Side-chain edits in a nanobody against a SnoaL-like protein

The target is a SnoaL-like domain-containing protein: MTRTDLHSDALPSTVRGFLAAGTVHDADTASSFLTADVVVVDQDETFRGRDEVHAFLRDAGSEFEYTTEQTGARRVDDDHWVVTLRLEGTFPGGVAELDYRFTLRAGLIAELVIANHEA

The starting nanobody, numbered sequentially along its chain: DVQLVESGGGVVQPGGSLRLSCVASGYLFGLYLFGWYRQAPGKEREKVAHIMGRGGEFYADSAKGRFTISRDESKNTVYLQMNSLRPEDTAAYYCRAAAPFIFPAYWGQGTLVTVSS

Predicted structure:
Amino acid sequence: MTRTDLHSDALPSTVRGFLAAGTVHDADTASSFLTADVVVVDQDETFRGRDEVHAFLRDAGSEFEYTTEQTGARRVDDDHWVVTLRLEGTFPGGVAELDYRFTLRAGLIAELVIANHEA
Amino acid sequence: DVQLVESGGGVVQPGGSLRLSCVASGYLFGLYLFGWYRQAPGKEREKVAHIMGRGGEFYADSAKGRFTISRDESKNTVYLQMNSLRPEDTAAYYCRAAAPFIFPAYWGQGTLVTVSS
Repeated sequence: MTRTDLHSDALPSTVRGFLAAGTVHDADTASSFLTADVVVVDQDETFRGRDEVHAFLRDAGSEFEYTTEQTGARRVDDDHWVVTLRLEGTFPGGVAELDYRFTLRAGLIAELVIANHEA
Repeated sequence: DVQLVESGGGVVQPGGSLRLSCVASGYLFGLYLFGWYRQAPGKEREKVAHIMGRGGEFYADSAKGRFTISRDESKNTVYLQMNSLRPEDTAAYYCRAAAPFIFPAYWGQGTLVTVSS
């Protein structure tokens, strides 16, 4: 199996825990799933290390009210996962569909790349 | 319509100071991430600093200890205070505002800073 669409329960527990914490803007809990040297890329902005990433998790999206629905999940390999999220809310445009591309290292998130989902 | 407007650039001697302003209109001031970037002639644009909605600040190594980013909610303005200026700080300075669900990010038109004797 080189590519698989997955139900949310098939995701690593670290990825599921991180996403659940993000939905309620719990940056402390979300940060507990990260390596010390984590990198987050959101569009063309990069946040490096737990302190910068914690601030990103705390603040990003907090200016809006929105719902989040997982609309897809894909295993690239044991250490690389893609989760597609649909957001609906008060931000300009009202709807966004994003890919969260996770790189794991020893069961923790070492890299997260957030970008528009390209159908 | 919304925009970012930079001002405060100019010509200054080495060791001098300038304060750049970025006035954000509409909903832009409420976005979680504001940054200052610069581009010297013949060089790629580089980040100088950013400030997050709850005050988290970041500075590039070239700016640490000399530059301070801040915001004033009463004026919908983000500032870059630049002290101890050097000739290598000469560049066009751009304000950027971003949010995770809005593509692309918003850029201002730039303000020119020249540091020379």

All structures here are computed, and the changes in binding are predictions that no experiment has checked.

The first candidate carries F29->V/P100->A. In the nanobody, F29 of CDR1 has no steady target contact, while P100 of CDR3 rests against the target's A60 and G61. Predicted binding is much stronger, and both edits are kept. V29 grazes target E63 and F64, A100 still meets A60, and a backbone hydrogen bond to target E63 passes from binder Y32 to G30. The loops may settle more comfortably, though neither edit can be credited alone.

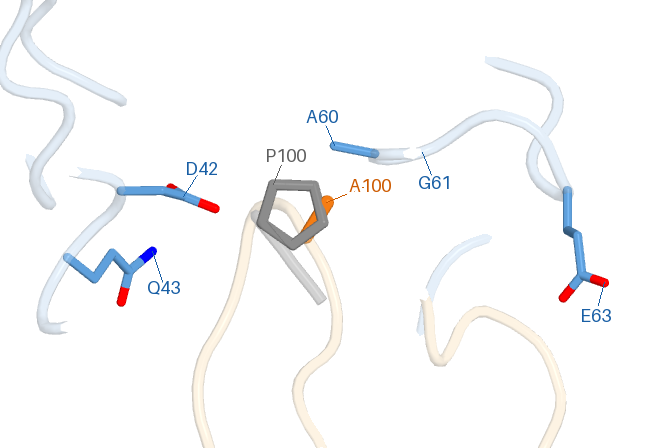
P100->A, with the old side chain in gray, the new in orange, and target residues including A60 and G61 in blue. Dashes in these pictures mark polar contacts in a single prediction; the text follows the consensus of the predictions, so the two can differ.

The next candidate pairs F58->L/R96->G. F58 in CDR2 lies against the target's helical D51, E52 and A55, and R96 in CDR3 forms a salt bridge with target E45. The result is much weaker predicted binding than for the best design so far. No reliable bound arrangement emerges, so the loss of an aromatic ring and a charge pair is only a plausible explanation.

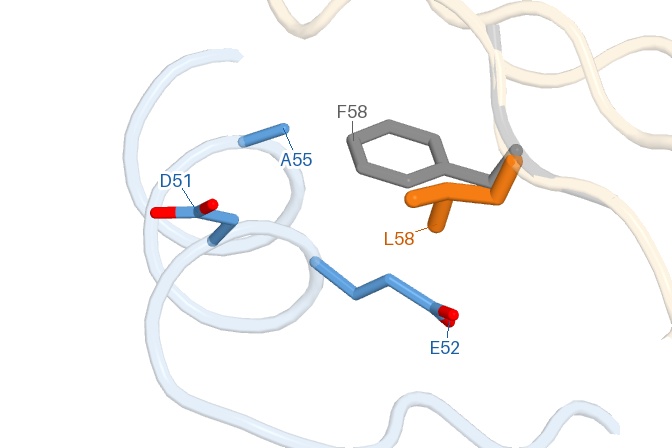
F58->L, laid onto the earlier design's pose beside target D51, E52 and A55.

F58->I/F101->P replaces the same helix contact along with CDR3's F101, which nestles among target G61, F64, Y66, L87 and F91. Binding is predicted to be much weaker, and the nanobody cannot be placed with confidence. Proline probably fills that largely hydrophobic pocket poorly, but the isoleucine may share the blame.

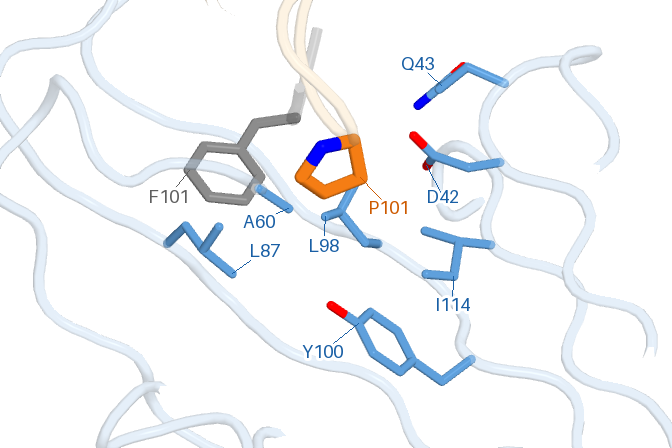
F101->P, with target residues including D42, L87 and L98.

Y32->K/R96->G alters the binder's salt bridge to target E45 together with CDR1's Y32, which hydrogen-bonds to target D42 and touches F47, F56, D59 and A60. This candidate also has much weaker predicted binding. Its placement is too uncertain to read contacts from, though lysine is unlikely to reproduce a tyrosine's packing, and glycine offers no charge.

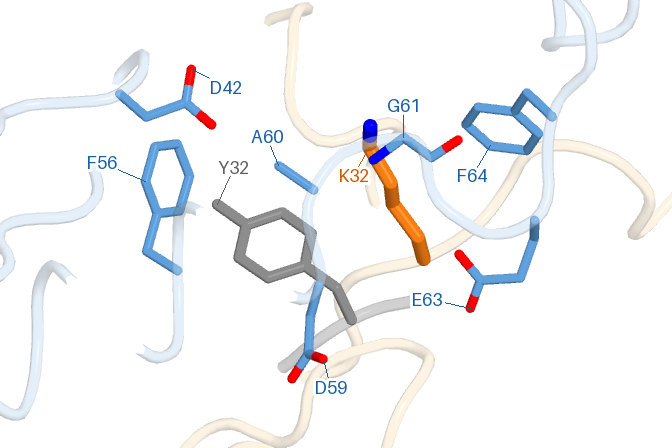
Y32->K, with target residues including D42, F56 and D59.

G53->K adds a side chain in CDR2, where glycine only brushes target D59. Predicted binding becomes stronger, and the edit joins the best design so far. K53 lies against target E63 and forms a salt bridge with it. The gain likely comes from bringing a positive charge to an acidic patch without giving up an existing side chain.

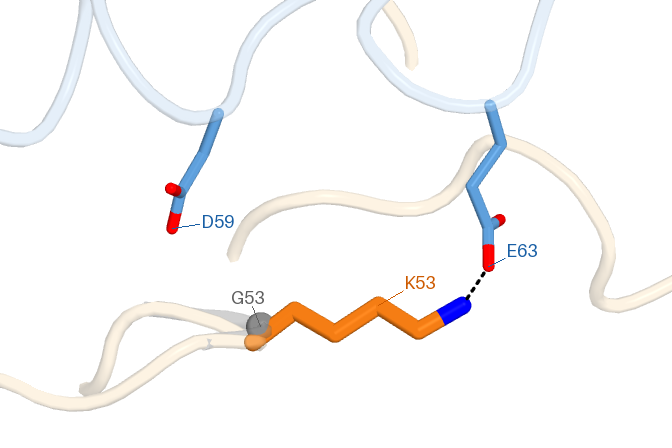
G53->K beside target D59 and E63.

With K53 in place, F58->L/F101->P revisits the binder rings that meet the helix at target E52 and the pocket around target Y66. Modeled binding comes out much weaker. L58 retains only E52, while P101 loses the pocket contacts and merely skims target D42, Q43 and L98. Binder R54 also loses a hydrogen bond to the backbone of target R58. Reduced packing is the likely cause, though the two edits cannot be separated.

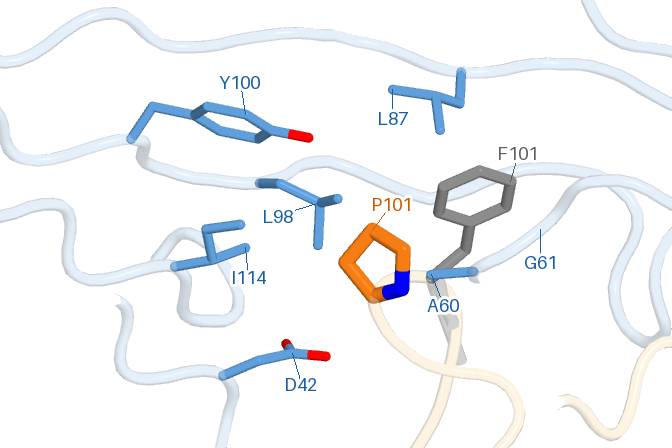
F101->P, with target residues including G61, L87 and L98.

Y32->E puts an acid in place of the tyrosine that bonds to target D42 and contacts F47, F56, D59 and A60. The prediction is weaker binding. E32 keeps D59 and A60 and hydrogen-bonds to the backbone of target G61, but loses D42 and both phenylalanines. A carboxylate probably suits this mix of aromatic and acidic neighbors poorly.

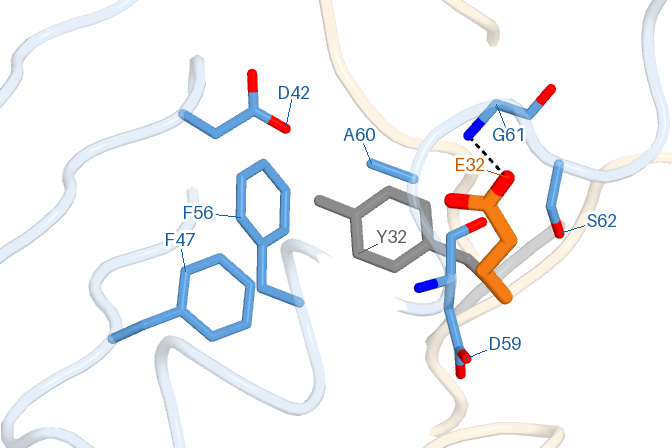
Y32->E, with target residues including D42, F56, D59 and G61.

Y27->L changes the CDR1 residue that leans on target P92. Predicted binding is much weaker. L27 finds no lasting partner, and although binder K53 and F101 gain hydrogen bonds, those from binder G30 to target E63 and binder Y32 to target D42 disappear. This suggests that the tyrosine helps position the rest of CDR1.

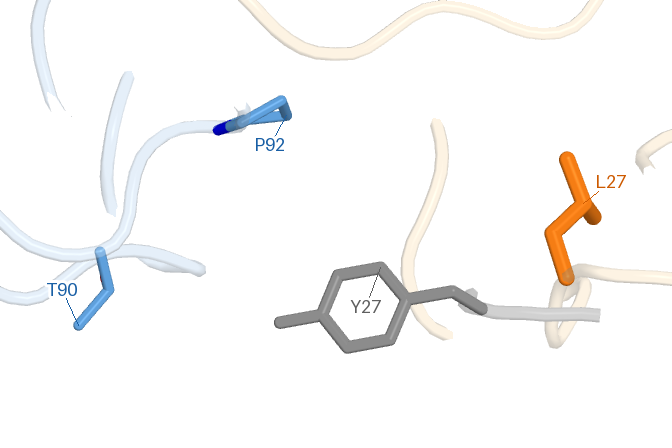
Y27->L beside target T90 and P92.

M52->F swaps a CDR2 methionine that touches target F47, A55 and D59 for an aromatic residue. Stronger predicted binding makes this candidate the best design so far. F52 keeps those partners and adds target E52 and F56, while binder H50 gains a hydrogen bond to E52. The broad, rigid ring seems to cover the helix face more fully, outweighing some packing lost by binder Y32 and F58.

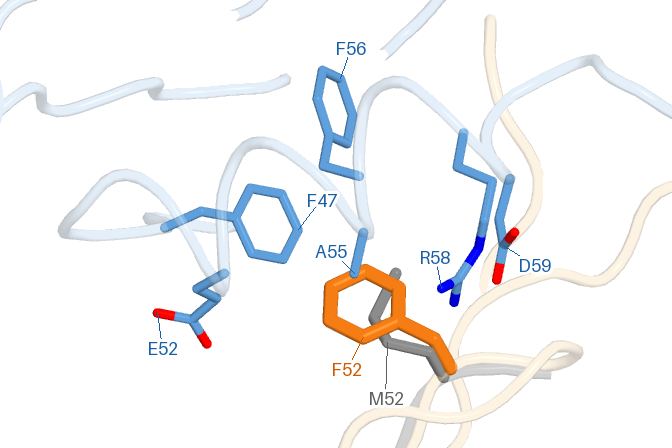
M52->F, with target residues including F47, E52, A55 and F56.

Y32->L returns to the tyrosine, which now bonds to target D42 and rests on F56, D59 and A60. Binding is expected to be weaker. Leucine still reaches F56 and D59 but loses A60 and cannot make the hydrogen bond. Taken with the glutamate result, this suggests that the site prefers a ring and a polar tip together.

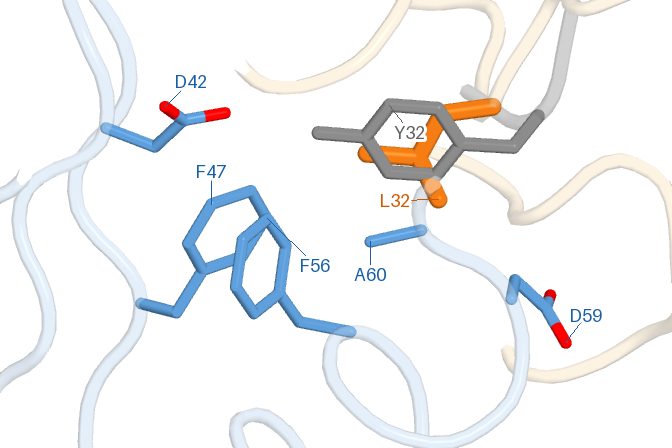
Y32->L, with target residues including D42, F56 and D59.

A99->T enlarges a CDR3 alanine that sits against target F64. Predicted binding is essentially unchanged, and alanine stays. Threonine makes only glancing contact with F64, so its added bulk and hydroxyl apparently find little to do.

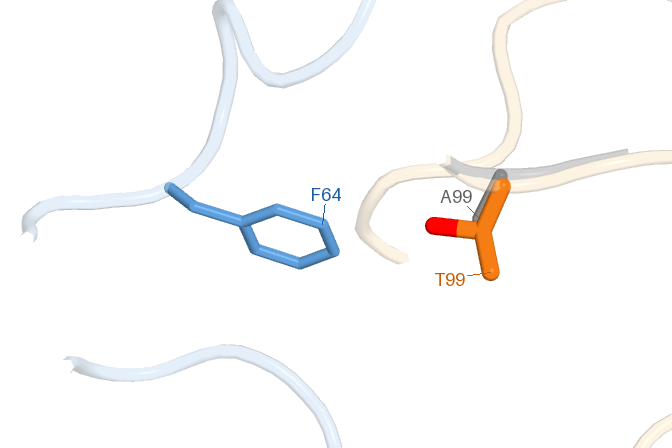
A99->T beside target F64.

R96->L replaces the arginine that now forms salt bridges with both target D44 and E45. This candidate's predicted binding is much weaker. Leucine hardly reaches E45, the nanobody shifts on the target, and binder G30 loses its hydrogen bond to target E63. The charge pairing likely anchors the nanobody's orientation, which also fits both candidates with glycine here.

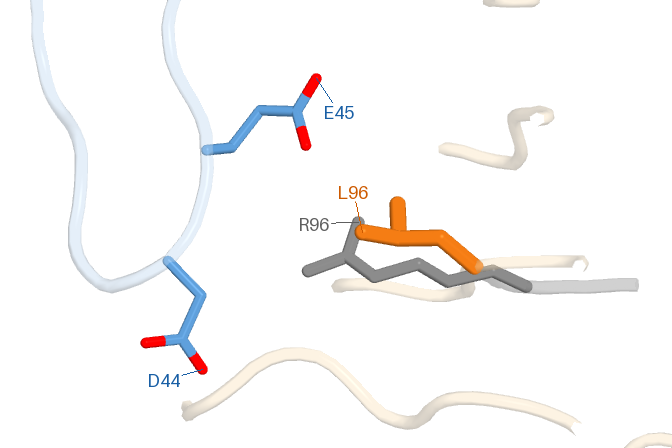
R96->L beside target D44 and E45.

F101->Y adds a hydroxyl to the ring held among target G61, F64, Y66, L87 and F91. Computed binding holds about level, so phenylalanine is retained. Y101 contacts target A60, L87, L98 and I114, hydrogen-bonds to the backbone of A60, and uses its own backbone to bond with D42 and Q43. These gains may offset the lost aromatic partners and the loss of binder Y32's bond to D42.

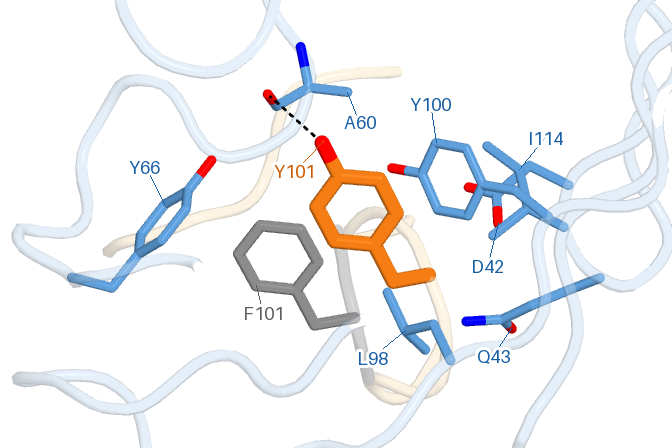
F101->Y, with target residues including D42, Q43, A60 and L98.

F52->D/R54->D brings two acids into CDR2. Binder F52 covers target F47 and the neighboring helix, while R54 forms a salt bridge with target D59 despite lying near the positive R58. Predicted binding turns much weaker, with no dependable model of the complex. Lost packing and repulsion from target E52 and D59 are both plausible, and either edit could be responsible.

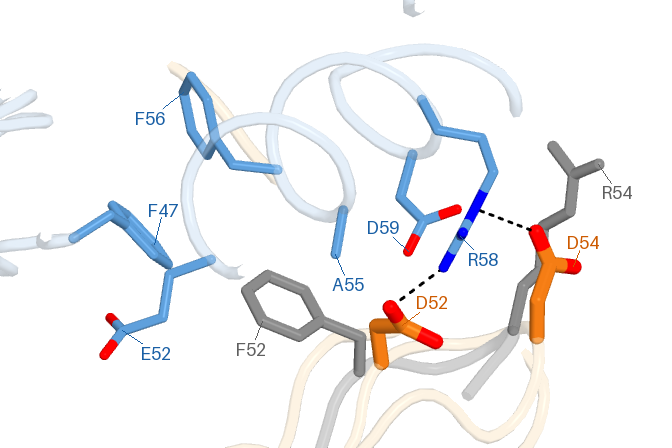
F52->D/R54->D, with target residues including F47, E52, R58 and D59.

L28->F changes a CDR1 residue that only grazes target E63. There is little difference in predicted binding, and the edit is left behind. F28 is just as peripheral. Binder Y27 loses its contact with target P92 at no evident cost, hinting that this contact alone does not explain the tyrosine's value.

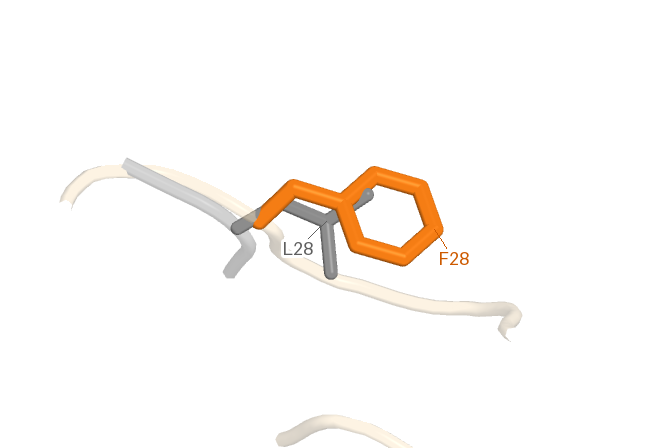
L28->F, with no target residue close enough to draw.

F103->Y modifies the CDR3 ring lying against target Q43 and D44. Predicted binding remains about the same, and F103 stays. The tyrosine keeps Q43 and gains a hydrogen bond to target D42 but gives up D44, apparently an even trade.

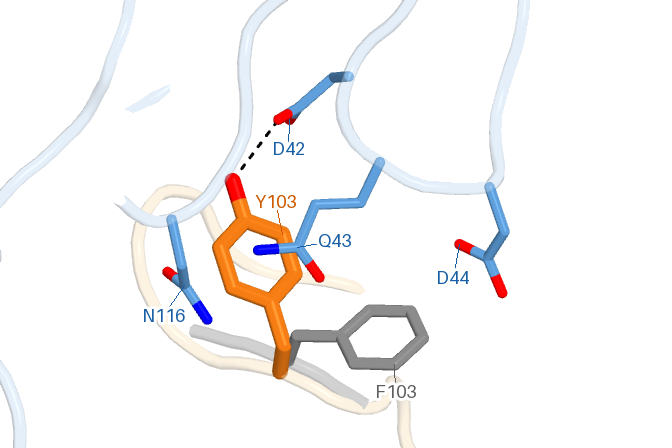
F103->Y beside target D42, Q43, D44 and N116.

The best design overall carries F29->V/M52->F/G53->K/P100->A. Its predicted binding is much stronger than that of the starting nanobody, and its interface is modeled with confidence.

Its sequence is: DVQLVESGGGVVQPGGSLRLSCVASGYLVGLYLFGWYRQAPGKEREKVAHIFKRGGEFYADSAKGRFTISRDESKNTVYLQMNSLRPEDTAAYYCRAAAAFIFPAYWGQGTLVTVSS

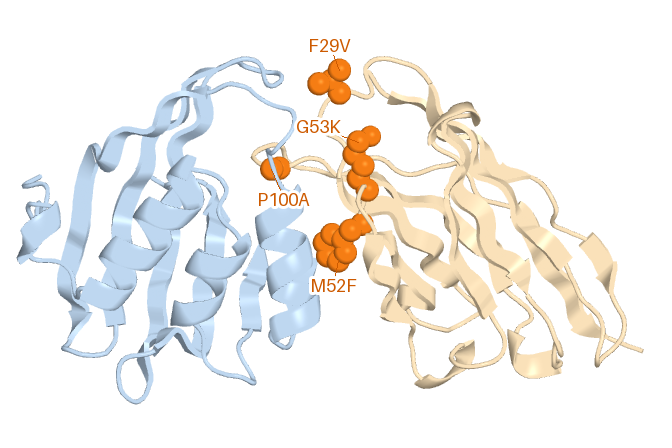
The whole final complex, with the target in pale blue, the binder in pale orange and the side chains that differ from the start as orange spheres.

Against this target, the predictions favor positive side chains facing its acids and aromatic rings covering its hydrophobic patches. On the charged side, binder R96 pairs with target D44 and E45, and binder K53 with target E63, each supported by a single edit. Binder R54 also pairs with target D59, while framework Y37 and K47 meet target E45, though their separate contributions are untested.

Among the binder's rings, the predictions favor tyrosine at 27 and 32 and phenylalanine at 52, and they accept either at 101 and 103. F58 is worth keeping, although it is never changed alone, and the smaller V29 and A100 are favored as a pair. Extra bulk at 28 or 99 brings no predicted gain. The changes to avoid are removing the charge at 96, dropping the ring at 27 or 32 and, on the evidence of paired edits, putting proline at 101 or acids at 52 and 54.